Shaping a minibinder for McbR

A histidine flanked by other histidines marks the binding site on our target, the HTH-type transcriptional regulator McbR from Actinomycetes. However believable they look, all structures and outcomes here are computed, not measured.

Target sequence: MNPPPTQSKKRGSLSAKVEVQVREQILSKQLAAGSVVRPEDVGRELGVSQTPAREALQTLKSEGFLTTKPGVGFVVASLTAQDIRDIFSAHALVAGEIASRAVSNSSEEQVNELEAVHFELLAAAKRHDWQSVEERNHAFHRQITHMANSPKLAHILGIISRYVPRSFYSSVGGWVDASAHDHEAITAAFREQDSAKARAAMATHMTNAGELLAESFARRAD

Starting 64-residue binder: SLSDLTKEELINLAIFASDFDSHFMDPYLDSEGLSEEEKEEMKKEFSKPRIEFLKEIYEEIKKQ

A model of the two together, with the target as the first chain:
Amino acid sequence: MNPPPTQSKKRGSLSAKVEVQVREQILSKQLAAGSVVRPEDVGRELGVSQTPAREALQTLKSEGFLTTKPGVGFVVASLTAQDIRDIFSAHALVAGEIASRAVSNSSEEQVNELEAVHFELLAAAKRHDWQSVEERNHAFHRQITHMANSPKLAHILGIISRYVPRSFYSSVGGWVDASAHDHEAITAAFREQDSAKARAAMATHMTNAGELLAESFARRAD
Amino acid sequence: SLSDLTKEELINLAIFASDFDSHFMDPYLDSEGLSEEEKEEMKKEFSKPRIEFLKEIYEEIKKQ
Repeated sequence: MNPPPTQSKKRGSLSAKVEVQVREQILSKQLAAGSVVRPEDVGRELGVSQTPAREALQTLKSEGFLTTKPGVGFVVASLTAQDIRDIFSAHALVAGEIASRAVSNSSEEQVNELEAVHFELLAAAKRHDWQSVEERNHAFHRQITHMANSPKLAHILGIISRYVPRSFYSSVGGWVDASAHDHEAITAAFREQDSAKARAAMATHMTNAGELLAESFARRAD
Repeated sequence: SLSDLTKEELINLAIFASDFDSHFMDPYLDSEGLSEEEKEEMKKEFSKPRIEFLKEIYEEIKKQ
């Protein structure tokens, strides 16, 4: 009897899970540049066999997160503050285009709903209801992506997002007032039906976020 | 330190932290070919540092 199809699907899914986990470990510097990464160690840690673990490490190598050294195996690649700025520059261009298309494609009802989500977020923040702030933020960006109706751009944005660390929040110090202003600027661009304004607001938001992250990443590189 | 920030600055920082990750997590996980259950698992796991940071901000606001 042939092996069940679910085993094949499960192995592919397991490889993706290993990719995501190891990528996060690299971006958080839990796995330092120059560290050796072995499929058997990763497999043991994550509860998967060596085959999907090795497949995941090959993918991470093709993405630039790992290199190979003869006789050693997979080694964590260096990632610099400038690499972070480059990643966010690319993200800003794609996210800006998505925002521009979202405005162009939006109906009055969709703009009203997006504006309502924005106001609900502000109200939740005033009540210190951070769970609702999280939900409203996801809803805000999910609606913009939906209105853009650009599945290949959304996919490309996802690929770029693989390089964005998410574990540096407590080390991003200082005043971050720009995020609230960018949110308002993006919403205003939809109300005004100004695609160029939406593009600029989103791009500026990403560029500012990228600089903050790059500075934080540089401080942790020593 | 959070104690050096005004309440308004703390609220803006919380919005930034929440907004920052919302741009990336969904497109990222959607691009990985994960099942909906796997995406939910990864979101919970990778959101923990952000959730803890948000809790710290909320506690600091309460002190002021």

That histidine is target H141, which joins H183 and H205 in hydrogen bonding to binder D19. Every swap is made in the three-helix binder, and each design is built from and compared with the best so far, called the current lead.

What do S22L, P27V and F46K do together?

Result: The design scores far below the start. Binder S22 lay against target N137 and H138, P27 against target L157, and F46 against target V20, Q21 and E24. No reliable pose emerges, so the cause remains open.

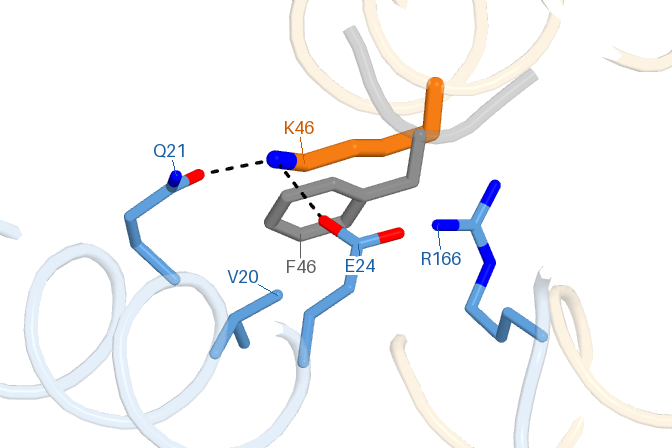
F46K near target V20, Q21, E24 and R166, with the old side chain gray, the new orange and target residues blue. Throughout, dashed lines are the polar contacts of just the one model drawn; the text goes by what most predictions agree on, which may be fewer bonds.

How do L13V, L29E and S31P fare?

Result: Predicted binding is much worse, with no dependable placement. Binder L13 touched target V176, S31 hydrogen bonded to target R162, and L29 had no stable partner. Proline may distort helix 2.

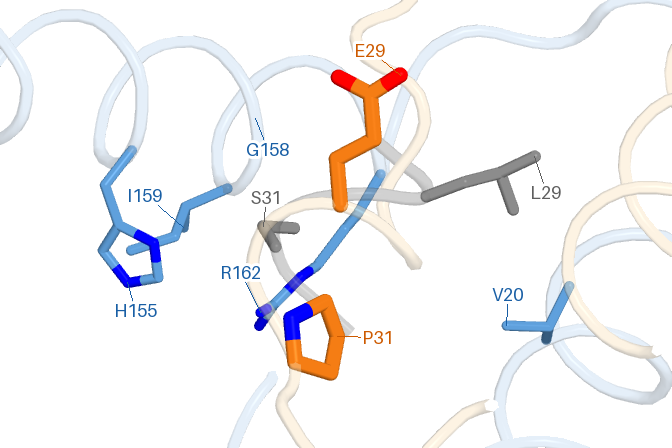
S31P and L29E, overlaid on the earlier pose near target V20, G158 and R162.

What follows from D21W, F24D and I51E?

Result: The design underperforms in silico, and its pose is uncertain. Binder D21 paired with target R166, while F24 nestled among target F88, H91, V164 and M206, where a charge may be costly. Binder I51 had no lasting contact.

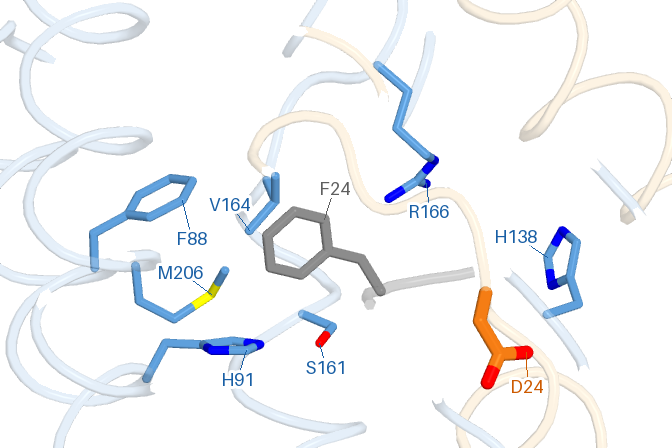
F24D, overlaid on the earlier pose near target F88, H91 and M206.

What about H23F, F24N and Y58D?

Result: This design scores above the start and becomes the current lead. In the binder's loop, F23 gives up hydrogen bonds to target H141 and H205 but adds packing against H91, A95 and L157, largely nonpolar company for a phenyl ring. Binder N24 trades aromatic packing for hydrogen bonds to target H91 and S161. In helix 3, D58 gains a hydrogen bond to target W130. Any of these could contribute.

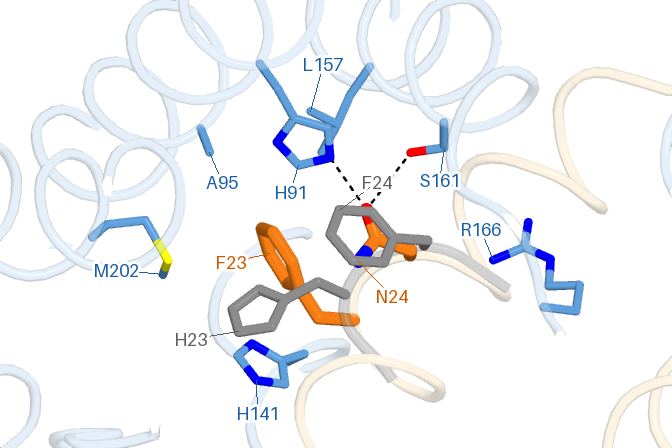
H23F and F24N among target H91, A95, H141, L157 and S161.

How do D21M, P27A and L54Y compare?

Result: A stronger binder is expected, and all three swaps carry forward. Binder D21 had come to merely graze target R166, whereas flexible, nonpolar M21 lies against target V164, R166, F168 and Y169. Binder Y54 keeps target W130 and adds a hydrogen bond to E134, while A27 still touches target L157.

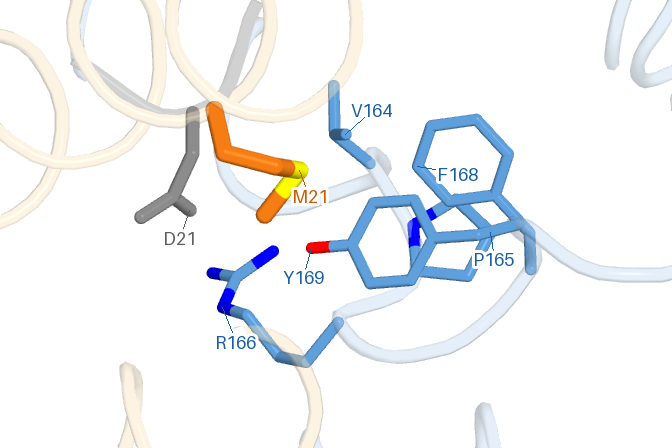
D21M beside target V164, R166, F168 and Y169.

What happens with D19S and S31H?

Result: The design scores far below the current lead. Binder S19 still hydrogen bonds to target H141 and H183, so the missing charge may matter. Binder H31 loses the backbone hydrogen bond to target R162, and neighboring E32 loses its salt bridge to target R23.

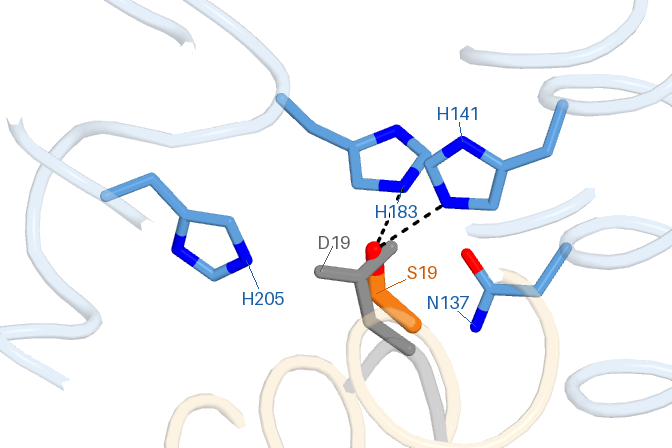
D19S beside target H141, H183 and H205.

Where do D19N, F20W and E32K take the design?

Result: It is predicted to bind much worse. Neutral N19 drops the hydrogen bond to target H183, although W20 adds contact with target M206. Binder K32 pairs with target E19 but forfeits salt bridges to R23 and R162, and probably repels the latter.

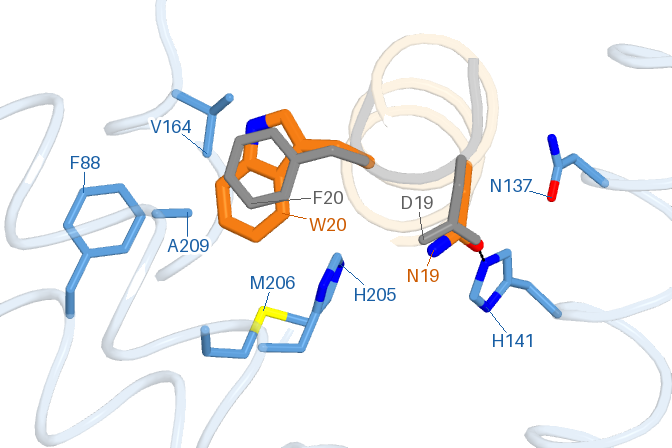
F20W and D19N near target F88, H141, V164 and M206.

What comes of F16R, Y28F and F46M?

Result: The design underperforms badly in silico. Binder F16 rested against target F168 and W175, Y28 hydrogen bonded to target R23, and F46 touched target V20 and R166. The binder shifts and none of the replacements holds a contact, suggesting that some of these aromatics help seat it.

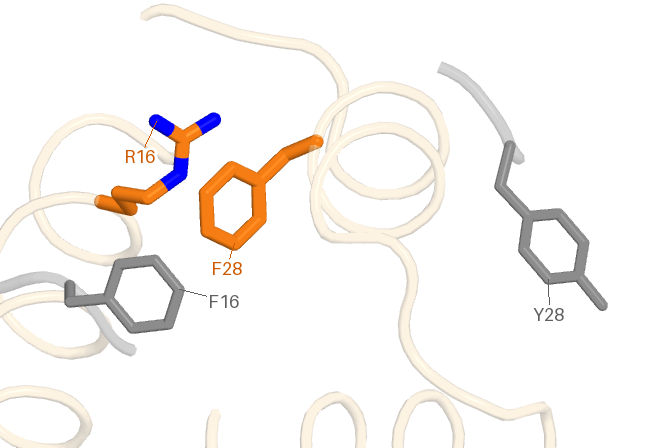
Y28F and F16R, with the old binder overlaid on the new pose and no target residue near enough to draw.

How do M21F and S31E perform?

Result: A far weaker binder is expected, and it cannot be placed with confidence. A rigid ring may not fit where binder M21 met target V164 and Y169, and glutamate may crowd S31's spot beside target G158.

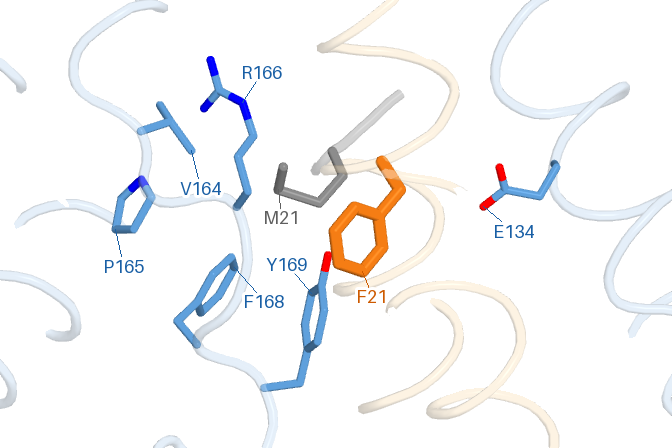
M21F, overlaid on the earlier pose near target V164, R166 and Y169.

What is the effect of L13A and P49N?

Result: The design outperforms the current lead in silico and replaces it. Binder A13 only brushes target V176, and N49 loses proline's contact with target S167, so local contacts do not explain the gain. Elsewhere, binder M21 and F23 gain backbone hydrogen bonds to target R166, while N24 exchanges its hydrogen bond to target H91 for contact with L157.

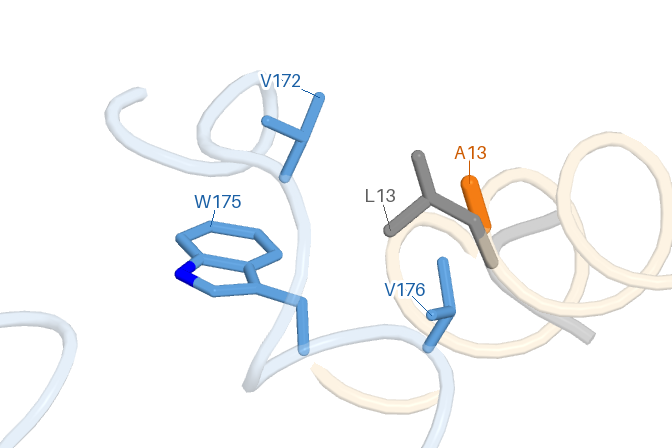
L13A near target V172, W175 and V176.

What do D19H, N24Y and K43H bring?

Result: Predicted binding is far worse. Binder H19 keeps the hydrogen bonds to the target histidines, Y24 reaches target F88 and M206, and H43 leaves target H138. The backbone bonds to target R166 disappear, perhaps because added bulk moves the loop.

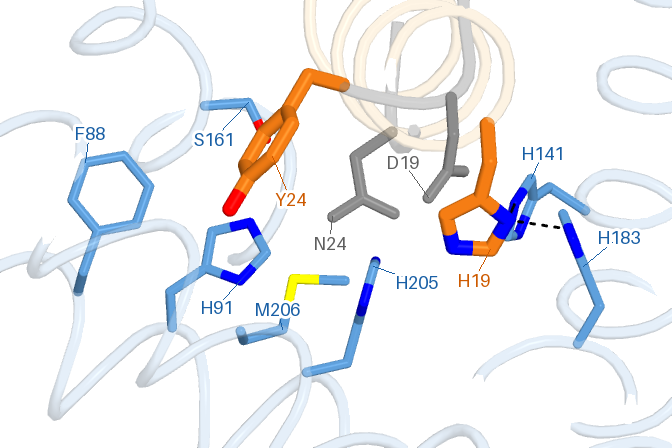
D19H and N24Y among target F88, H91, H141, H183 and H205.

How does the binder respond to I11T, D26E and F53T?

Result: It scores far below the current lead. Smaller, polar T11 nearly loses target A125 and W130, a plausible cost. Binder E26 preserves the salt bridge to target R142, and T53 just skims target V172. The backbone bonds to target R166 go again.

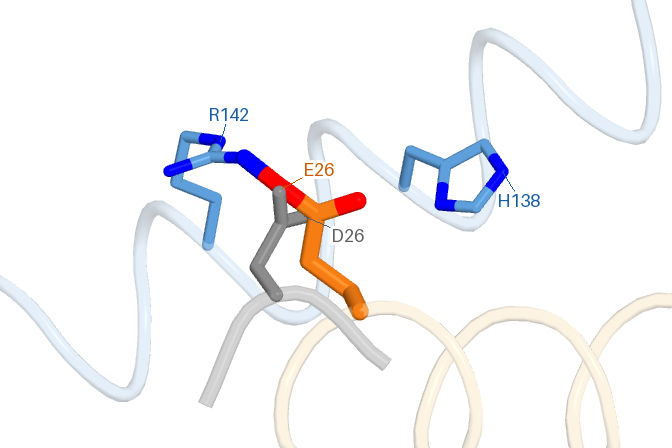
D26E beside target H138 and R142.

What changes with S22L, M42V and N49S?

Result: The design is expected to be a weaker binder. Bulkier L22 leaves target N137 and H138 for E134, shorter V42 loses target K17, and S49 makes only glancing contact. Both designs containing S22L fall behind, hinting that space there is tight.

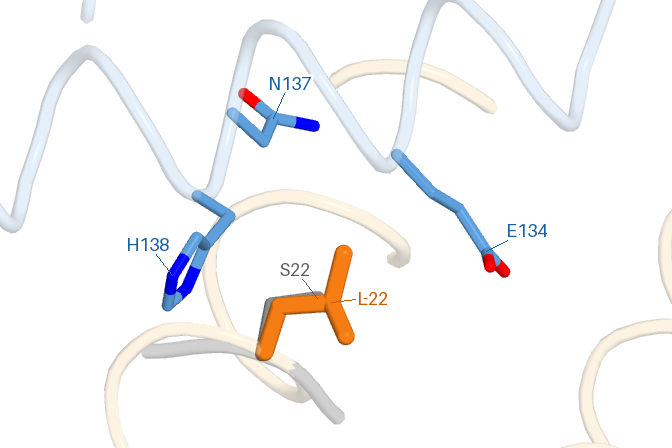
S22L near target E134, N137 and H138.

How do E32K and E38Q turn out?

Result: The pair underperforms heavily in silico. Binder K32 again abandons target R23 and R162 for E19, apparently a poor exchange. Binder Q38 leaves target S13 and K17 to hydrogen bond with the backbone of target K9.

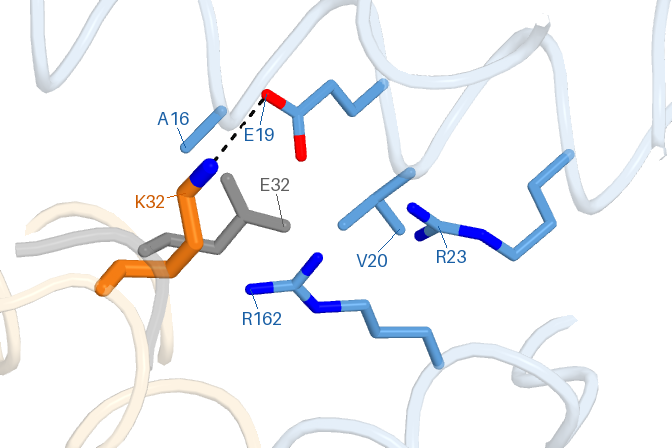
E32K near target E19, R23 and R162.

What do N12D, N24F and D58Q yield?

Result: The design scores far below the current lead. Binder N12 touched target V176, N24 touched target L157, and D58 hydrogen bonded to target H128 and W130. Without a trustworthy new pose, contacts cannot explain the drop.

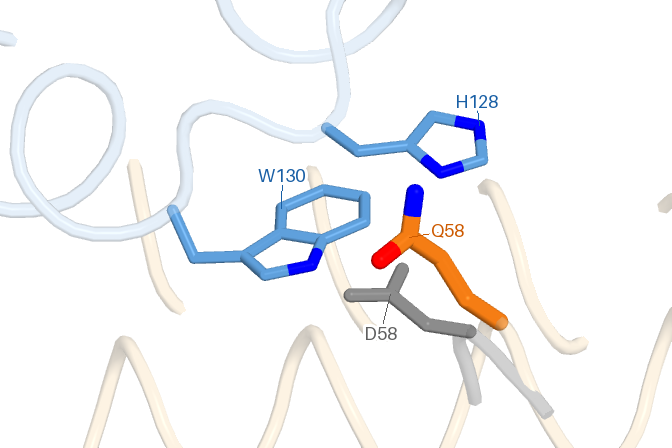
D58Q, overlaid on the earlier pose beside target H128 and W130.

And what of D19F, N24D and E32L?

Result: Much worse binding is predicted. Binder F19 touches the target histidines but loses the hydrogen bonds, and uncharged L32 cannot form salt bridges with target R23 or R162. Binder D24 gains bonds to target H91, S161 and R166, apparently too little compensation.

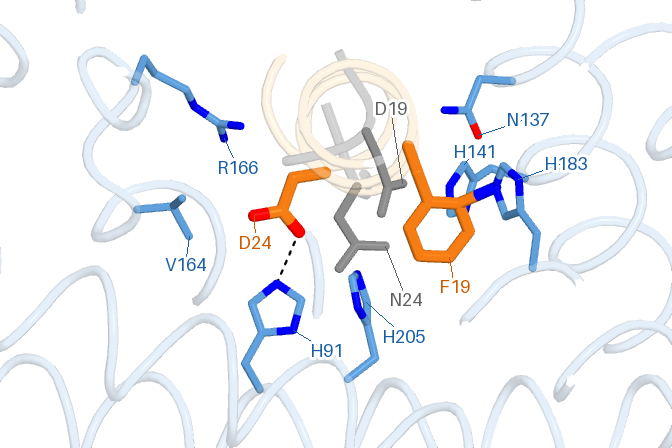
D19F and N24D among target H91, H141, R166, H183 and H205.

The best design carries L13A, D21M, H23F, F24N, P27A, P49N, L54Y and Y58D, and is predicted to bind far better than the start, with a confidently modelled interface.

Final sequence: SLSDLTKEELINAAIFASDFMSFNMDAYLDSEGLSEEEKEEMKKEFSKNRIEFYKEIDEEIKKQ

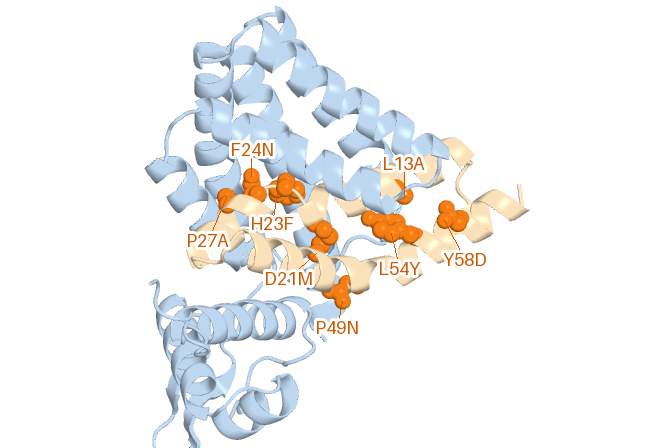
The final complex, with the target pale blue, the binder pale orange and changed side chains as orange spheres.

Because swaps always come in groups, preferences at single positions are inferences. The predictions favor aspartate at binder position 19, facing target H141, H183 and H205, and glutamate at 32, facing target R23 and R162. Around the loop they favor methionine at 21, phenylalanine at 23 and asparagine at 24, with backbone bonds to target R166. Binder I11, Y54 and D58 gather around target W130, F16 covers target W175, and Y28 and F46 lie against target V20. Small serines suit binder positions 22 and 31. The predictions argue against removing the negative charge at 19 or 32, putting a ring or an acid at 24, enlarging those serines, or replacing F16, Y28 and F46 together.